The starting design is a 78-residue helical minibinder, modelled against a putative acyl carrier protein from Parvularculaceae. Its structures and the binding outcomes described here all come from computation, not from measurement.

Target sequence: MNSADIDRAVVGILERFTDDWGVDHQITPDSQIVADLEFESIDVIQLVVAIEQHFGIRNMGFDELLMKDGKYVDDLTVRQIADFINKKINGA

Starting design: SFDFILFLLKRRHPDLIDEAKAAGNTDLVAEQEAVFAEYLGKWDRLEATGQLSNDSVFDLVSGYRVAVKSIIRKLKAQ

Modelled complex:
């Protein structure tokens, strides 16, 4: 699966969340899920399980993405999420 | 593995309890405790019967999220 396919999948998953919320934000690679898309911590958990369900993969190691130095990151961009998935699927 | 998903759920629960306590809302403390116990019980049953899967975990987390969003909305309304 190439990088463009992964980007489209991530945007599609995020659009399913935001469509129900009425968030009027065009999702781009620079979009921040908390600041721009108004995700709360529980939404991040559901995002993780939605990604694993979509790709059919268990244990993608989302602790690597979500935590730095034993603490939760404050926010993530679409780019960061997509690059993480690409690394786990393709080994890059 | 689903162990990290469970870890996130268990980690978020005390944060919601602390927020409700800081707001002085003992009803929301009780509500979060009941919701978490219900959904942890559902998780334990799925695990015990070998039914943990991407689909069943997605469904469980989706239901838990709906219940938790209600609590968060009440906390923000204070």
């Amino acid at each position: 699966m190439n990088s463009a396919d992964i980007d489209r999948a991530v945007v599609g998953i995020l659009e399913r969340f935001t469509d129900d919320w009425g968030v009027d934000h065009q999702i781009t690679p620079d979009s921040q899920i908390v600041a721009d898309l108004e995700f709360e911590s529980i939404d991040v958990i559901q995002l993780v399980v939605a990604i694993e369900q979509h790709f059919g993969i268990r244990n993608m190691g989302f602790d690597e993405l979500l935590m730095k130095d034993g603490k939760y990151v404050d926010d993530l961009t679409v780019r960061q999420i997509a690059d993480f998935i690409n690394k786990k699927i393709n080994g890059a | 593995s689903f162990d990290f998903i469970l870890f996130l759920l268990k980690r978020r629960h005390p944060d919601l309890i602390d927020e409700a306590k800081a707001a002085g809302n003992t009803d929301l403390v009780a509500e979060q405790e009941a919701v978490f116990a219900e959904y942890l019980g559902k998780w334990d049953r799925l695990e015990a019967t070998g039914q943990l899967s991407n689909d069943s975990v997605f469904d469980l987390v989706s239901g838990y999220r709906v219940a938790v969003k209600s609590i968060i909305r009440k906390l923000k309304a204070q």

The binder lays helices 1 and 3 against the target. Helix 1 covers a largely hydrophobic patch that includes the target's Ile45, Val48, Val49 and Leu66. Helix 3 follows the target helix from Gln53 to Ile42, ending with basic side chains beside the target's acidic Glu40 and Asp43. Every edit is in the binder, and each variant is compared with the parent, the best design so far.

## Variant 1

What would you expect Phe4Leu/Val57Ala/Arg65Lys to do to binding? It is predicted to weaken it greatly. In the parent, Phe4 rests on the target's Phe62, Asp63 and Leu66, while Val57 only grazes its Val49. Arg65 lies along the target's Trp21, Ile42 and Gln46 and forms a salt bridge with Asp43. The variant has no reliable pose, but all three side chains shrink, so lost packing is a plausible cause.

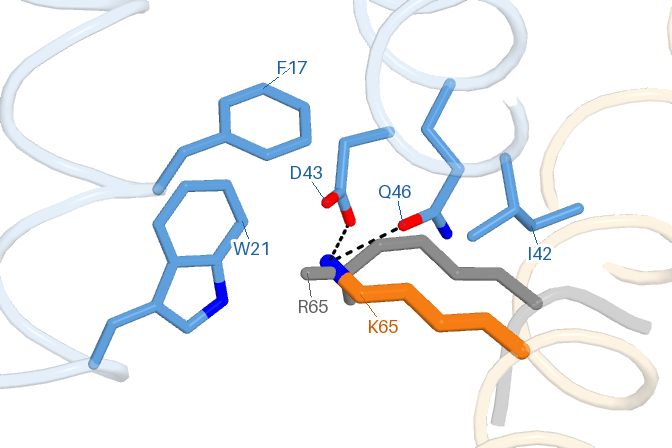
Arg65Lys beside the target's Trp21, Ile42, Asp43 and Gln46, with the old side chain gray, the new one orange and target residues blue. Here and below, any dashes link polar atoms that lie close in one sampled model; some don't hold up in repeat predictions, and the text doesn't count them.

## Variant 2

Is Phe2Met/Val61Ala deleterious to binding? Yes, severely so in the prediction. Phe2 leans on the target's Arg58, and Val61 sits against its Ile45, Gln46 and Val49, in the middle of the interface. No dependable pose emerges. Alanine could leave a central hollow, and methionine lacks a flat ring to lay against arginine.

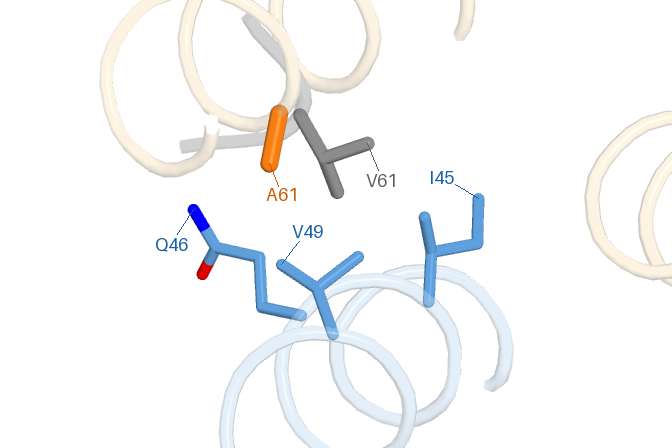
Val61Ala with the target's Ile45, Gln46 and Val49.

## Variant 3

Would Ile5Trp/Leu9Val hurt how the binder sticks? Yes, it is predicted to hurt badly. Ile5 fits against the target's Val48 and Val49, and Leu9 against its Ile45. The variant's placement is uncertain. Both edits stay hydrophobic, so shape may be the trouble: tryptophan is much bulkier, while valine is shorter and less suited to a helix.

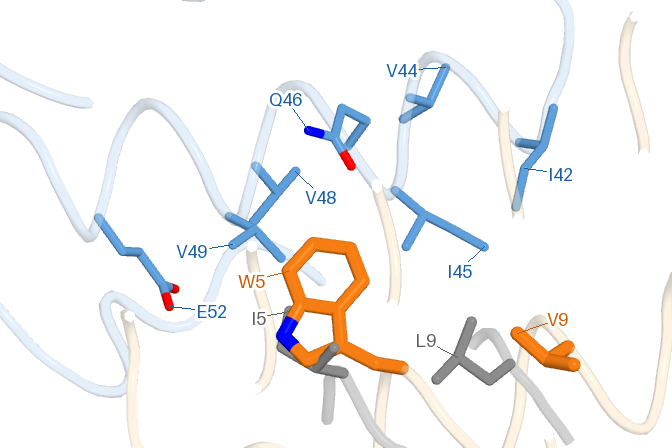
Ile5Trp/Leu9Val near the target's Ile45, Val48 and Val49.

## Variant 4

Does the Phe4Tyr/Val61Glu variant bind more tightly than the parent? No, it is expected to bind far less tightly, and it cannot be placed with confidence. Glutamate would put a charge where Val61 meets the target's Ile45 and Val49, and burying an unpaired charge is costly. Tyrosine also adds a hydroxyl near the target's Phe62 and Leu66, so either edit could contribute.

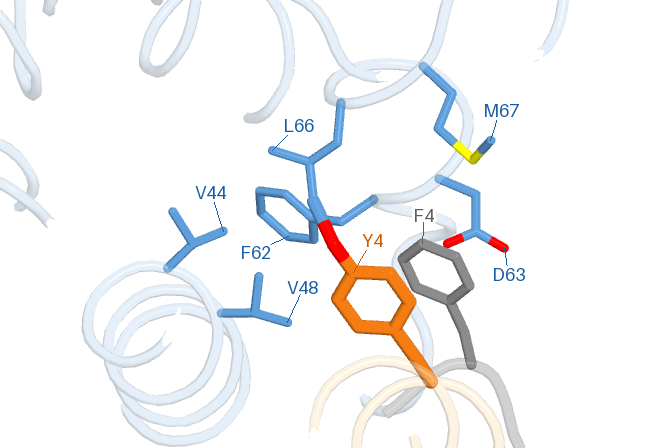
Phe4Tyr among the target's Phe62, Asp63, Leu66 and Met67.

## Variant 5

How would you expect Leu9Tyr/Asp55His/Ser62Leu to affect binding? It probably weakens it a great deal. The parent's Asp55 and Ser62 hydrogen-bond to the target's Gln53 and Gln46, respectively. With no trustworthy pose, the explanation is tentative: leucine's side chain cannot hydrogen-bond, histidine changes the geometry, and tyrosine may crowd the target's Ile45 where Leu9 fits.

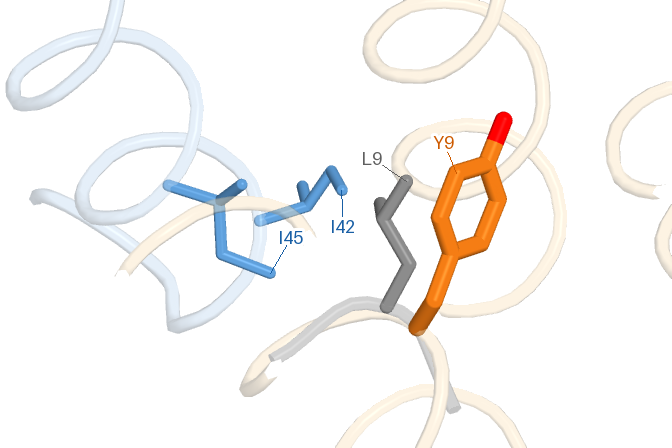
Leu9Tyr near the target's Ile42 and Ile45, with the variant laid onto the parent's pose.

## Variant 6

Is Leu8Arg/Asn54Thr harmful to binding? Yes, the predicted harm is large. Leu8 nestles against the target's Ile45 and Tyr72. Asn54 touches the target's Glu52 and Gln53 and hydrogen-bonds to the Glu52 backbone. The variant finds no convincing pose. Arginine's charge seems a poor match for Leu8's greasy surroundings, though threonine's effect cannot be separated from it.

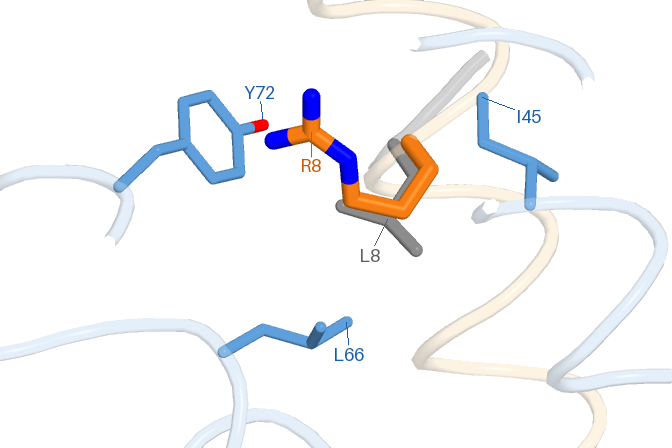
Leu8Arg near the target's Ile45, Leu66 and Tyr72, with the variant superimposed on the parent's pose.

## Variant 7

Would Phe7Leu/Leu8Phe/Lys69Leu loosen the binder's hold? Yes, it is predicted to. Position 7 trades a faint touch on the target's Tyr72 for packing on Met67. Phe8 keeps the target's Ile45 but meets Ser41 and Ile42 in place of Tyr72. Leu69 touches the target's Glu40 and Ile42, without lysine's salt bridges to Glu40 and Asp43.

Elsewhere, Phe4 gains the target's Ile45 and Val48, while Ile5, Leu9 and Arg11 lose its Val48, Ile45 and Tyr72, respectively. The reshuffled packing and lost charge pairing may both matter.

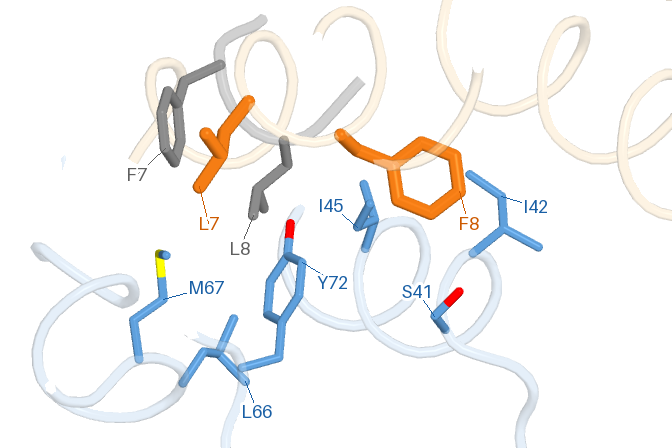
Phe7Leu/Leu8Phe with the target's Ser41, Ile42, Ile45, Met67 and Tyr72.

## Variant 8

Does the Asp55Ser/Phe58Ser/Lys69Arg variant hold the target more tightly than the parent? No, much less tightly in the model, and its pose is unresolved. Phe58 covers the target's Val49, Ala50 and Gln53, a surface serine is too small to span. Ser55 may also fall short of the target's Gln53. Arg69 keeps the positive charge that suits the target's Glu40 and Asp43, making it a less obvious suspect.

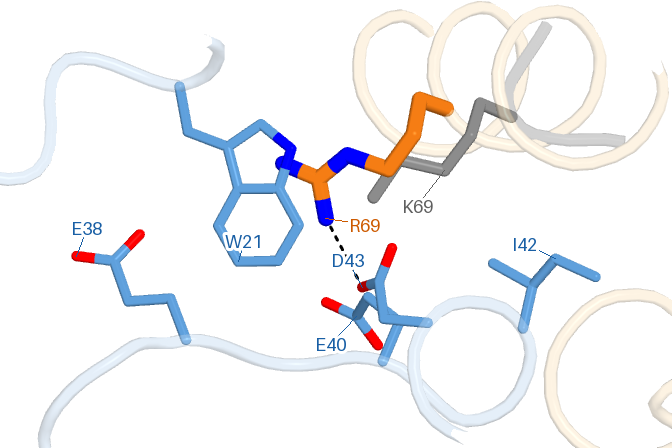
Lys69Arg beside the target's Glu40, Ile42 and Asp43.

## Variant 9

What, if anything, should Asp18Glu/Glu33Lys do to binding? Probably nothing much. Neither position makes steady contact with the target, before or after, which may explain why even a charge reversal is tolerated. Lys69 adds some packing on the target's Asp43, with no clear benefit. The starting design remains the parent.

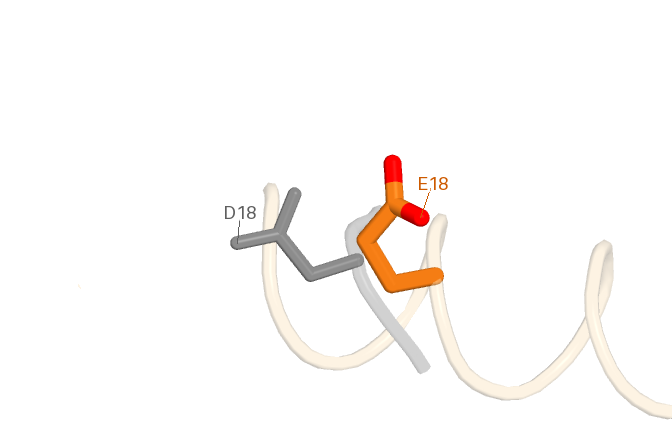
Asp18Glu, with no target residue close enough to be drawn.

## Variant 10

Is Phe2Met/Phe58Met/Ser62Thr detrimental to binding? Yes, strongly so by prediction, with no credible pose. Flexible methionines replace the rings lying on the target's Arg58 and on its Val49, Ala50 and Gln53, and may cover those surfaces less well. Threonine retains a hydroxyl for the target's Gln46 but adds a methyl group that might not fit.

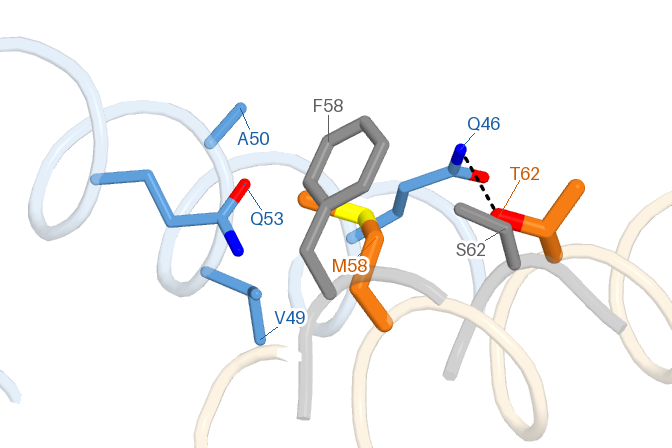
Phe58Met/Ser62Thr facing the target's Gln46, Val49, Ala50 and Gln53.

## Variant 11

Would Ser62Lys/Lys76Phe hurt binding? Yes, it is expected to hurt considerably. Ser62 makes a short-reach hydrogen bond to the target's Gln46, and Lys76 pairs with its Glu40. The model cannot settle on a placement. Lysine may be too long for position 62, and phenylalanine cannot form the salt bridge.

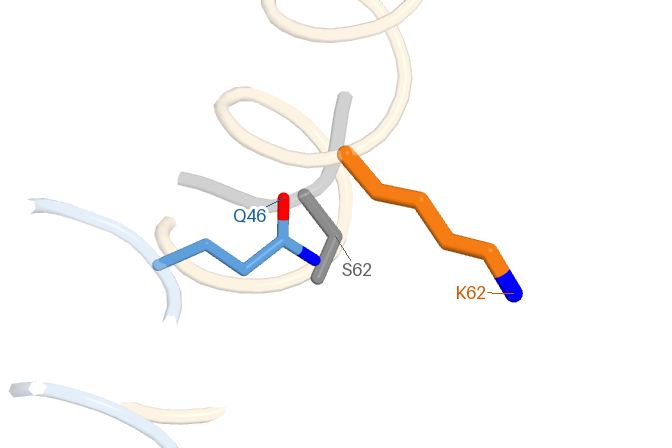
Ser62Lys next to the target's Gln46.

## Variant 12

Does the Arg12Leu/Val57Ala/Arg65Met variant bind more tightly than the parent? No, its computed binding is far weaker, and its pose is in doubt. Leucine cannot reproduce Arg12's hydrogen bond to the target's Ser41, and Ala57 trims a marginal contact with its Val49. Methionine can mimic Arg65's long stem but cannot pair with the target's Asp43. None of these losses is tested alone.

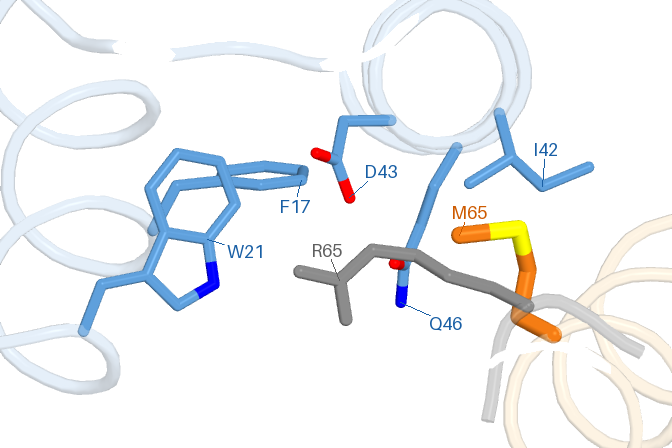
Arg65Met among the target's Trp21, Ile42, Asp43 and Gln46.

## Variant 13

What effect would you expect from Phe58Leu/Ser62Asn/Arg65Met? Binding probably weakens sharply. No reliable pose is found, but each edit alters a contact along the same target helix. Leucine offers less surface to the target's Val49 and Ala50, asparagine changes the reach to its Gln46, and methionine again removes the charge facing its Asp43.

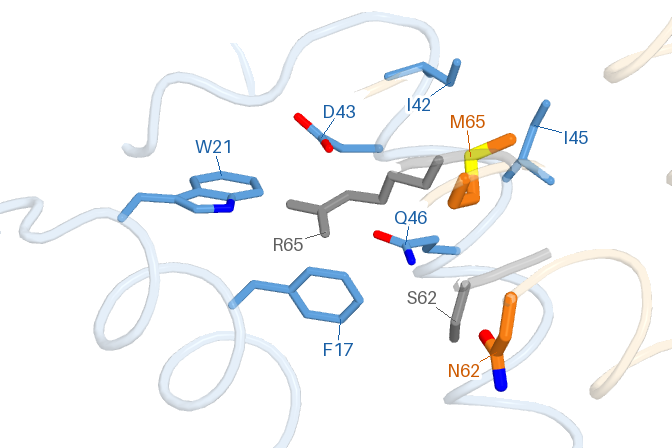
Ser62Asn/Arg65Met near the target's Trp21, Ile42, Asp43 and Gln46.

## Variant 14

Is Phe2Tyr/Glu19Arg deleterious to binding? No, it is predicted to be advantageous. Tyr2 keeps an aromatic ring on the target's Arg58. Glu19 has no steady target contact, whereas Arg19 forms a salt bridge with the target's Glu40. Lys69 gives up its own bridge to that residue and packs on the target's Asp43. Arg12 gains the target's Tyr72, and Asn54 loses touch with its Gln53.

Swapping a negative charge for a positive one near this acidic patch plausibly helps, although tyrosine may share the credit. Both edits carry forward into the new parent.

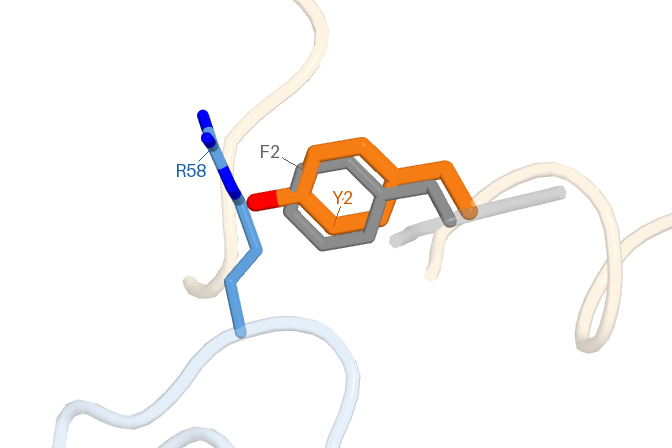
Phe2Tyr against the target's Arg58.

## Variant 15

Would Ser1Glu/Leu9Met hurt how the binder sticks? Yes, the predicted loss is large. Ser1 touches the target's Arg58, while Glu1 forms a salt bridge with it and a backbone hydrogen bond to its Asn59. Met9 packs on the target's Ile45, as Leu9 does. Tyr2 gains a hydrogen bond to the target's Arg58, and Lys69 loses its packing on Asp43. These mostly attractive contacts do not explain the drop.

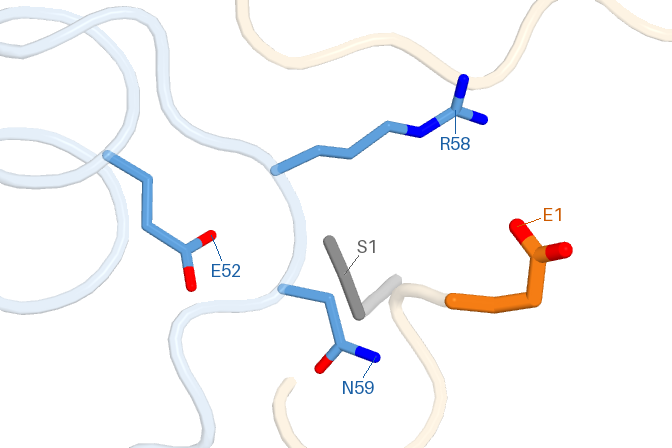
Ser1Glu with the target's Glu52, Arg58 and Asn59.

## Variant 16

Does the Arg12Gln/Asn54Leu/Phe58Tyr variant bind more tightly than the parent? Yes, it is predicted to. Gln12 packs on the target's Ile45, where Arg12 meets its Ser41 and Tyr72. Leu54 gives up asparagine's hydrogen bond but lies against the target's Glu52, Gly56, Ile57 and Arg58. Tyr58 keeps a ring over the target's Val49, Ala50 and Gln53. Broader packing at position 54 may outweigh the lost bond, though no edit is isolated. All three are kept.

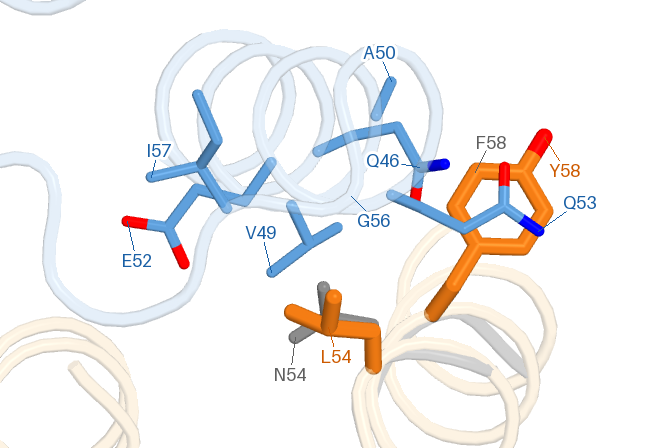
Asn54Leu/Phe58Tyr with the target's Val49, Ala50, Glu52, Gln53, Gly56 and Ile57.

## What the predictions favor

The best design overall is variant 16, carrying Phe2Tyr/Arg12Gln/Glu19Arg/Asn54Leu/Phe58Tyr. Its interface is modelled with confidence, and its predicted binding is far better than the starting design's.

Final design: SYDFILFLLKRQHPDLIDRAKAAGNTDLVAEQEAVFAEYLGKWDRLEATGQLSLDSVYDLVSGYRVAVKSIIRKLKAQ

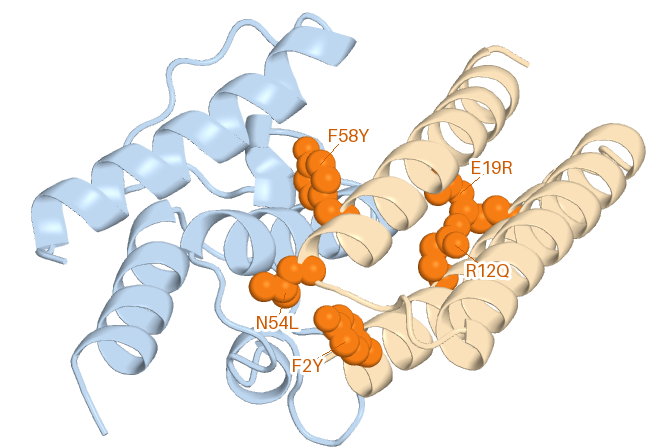
The final complex, with the target pale blue, the binder pale orange and side chains that differ from the start as orange spheres.

Because edits come in groups, preferences at single positions are inferences. The predictions favor a closely fitted hydrophobic center: the binder's Phe4, Ile5, Leu8, Leu9 and Val61 over the target's Ile45, Val48, Val49 and Leu66, with Tyr64 and Val68 on its Ile42. They favor aromatic rings at binder positions 2 and 58, and accommodate glutamine at 12 and leucine at 54.

Around that center, the binder's Asp55 and small Ser62 supply hydrogen bonds to the target's Gln53 and Gln46. Positive side chains suit the acidic end, with the binder's Arg19 and Lys76 facing the target's Glu40, and Arg65 and Lys69 facing its Asp43.

The predictions argue against resizing or charging the central hydrophobic residues, removing the rings, enlarging Ser62, replacing Arg65, or putting hydrophobic residues in place of Lys69 and Lys76. An added salt bridge alone is no assurance of better predicted binding.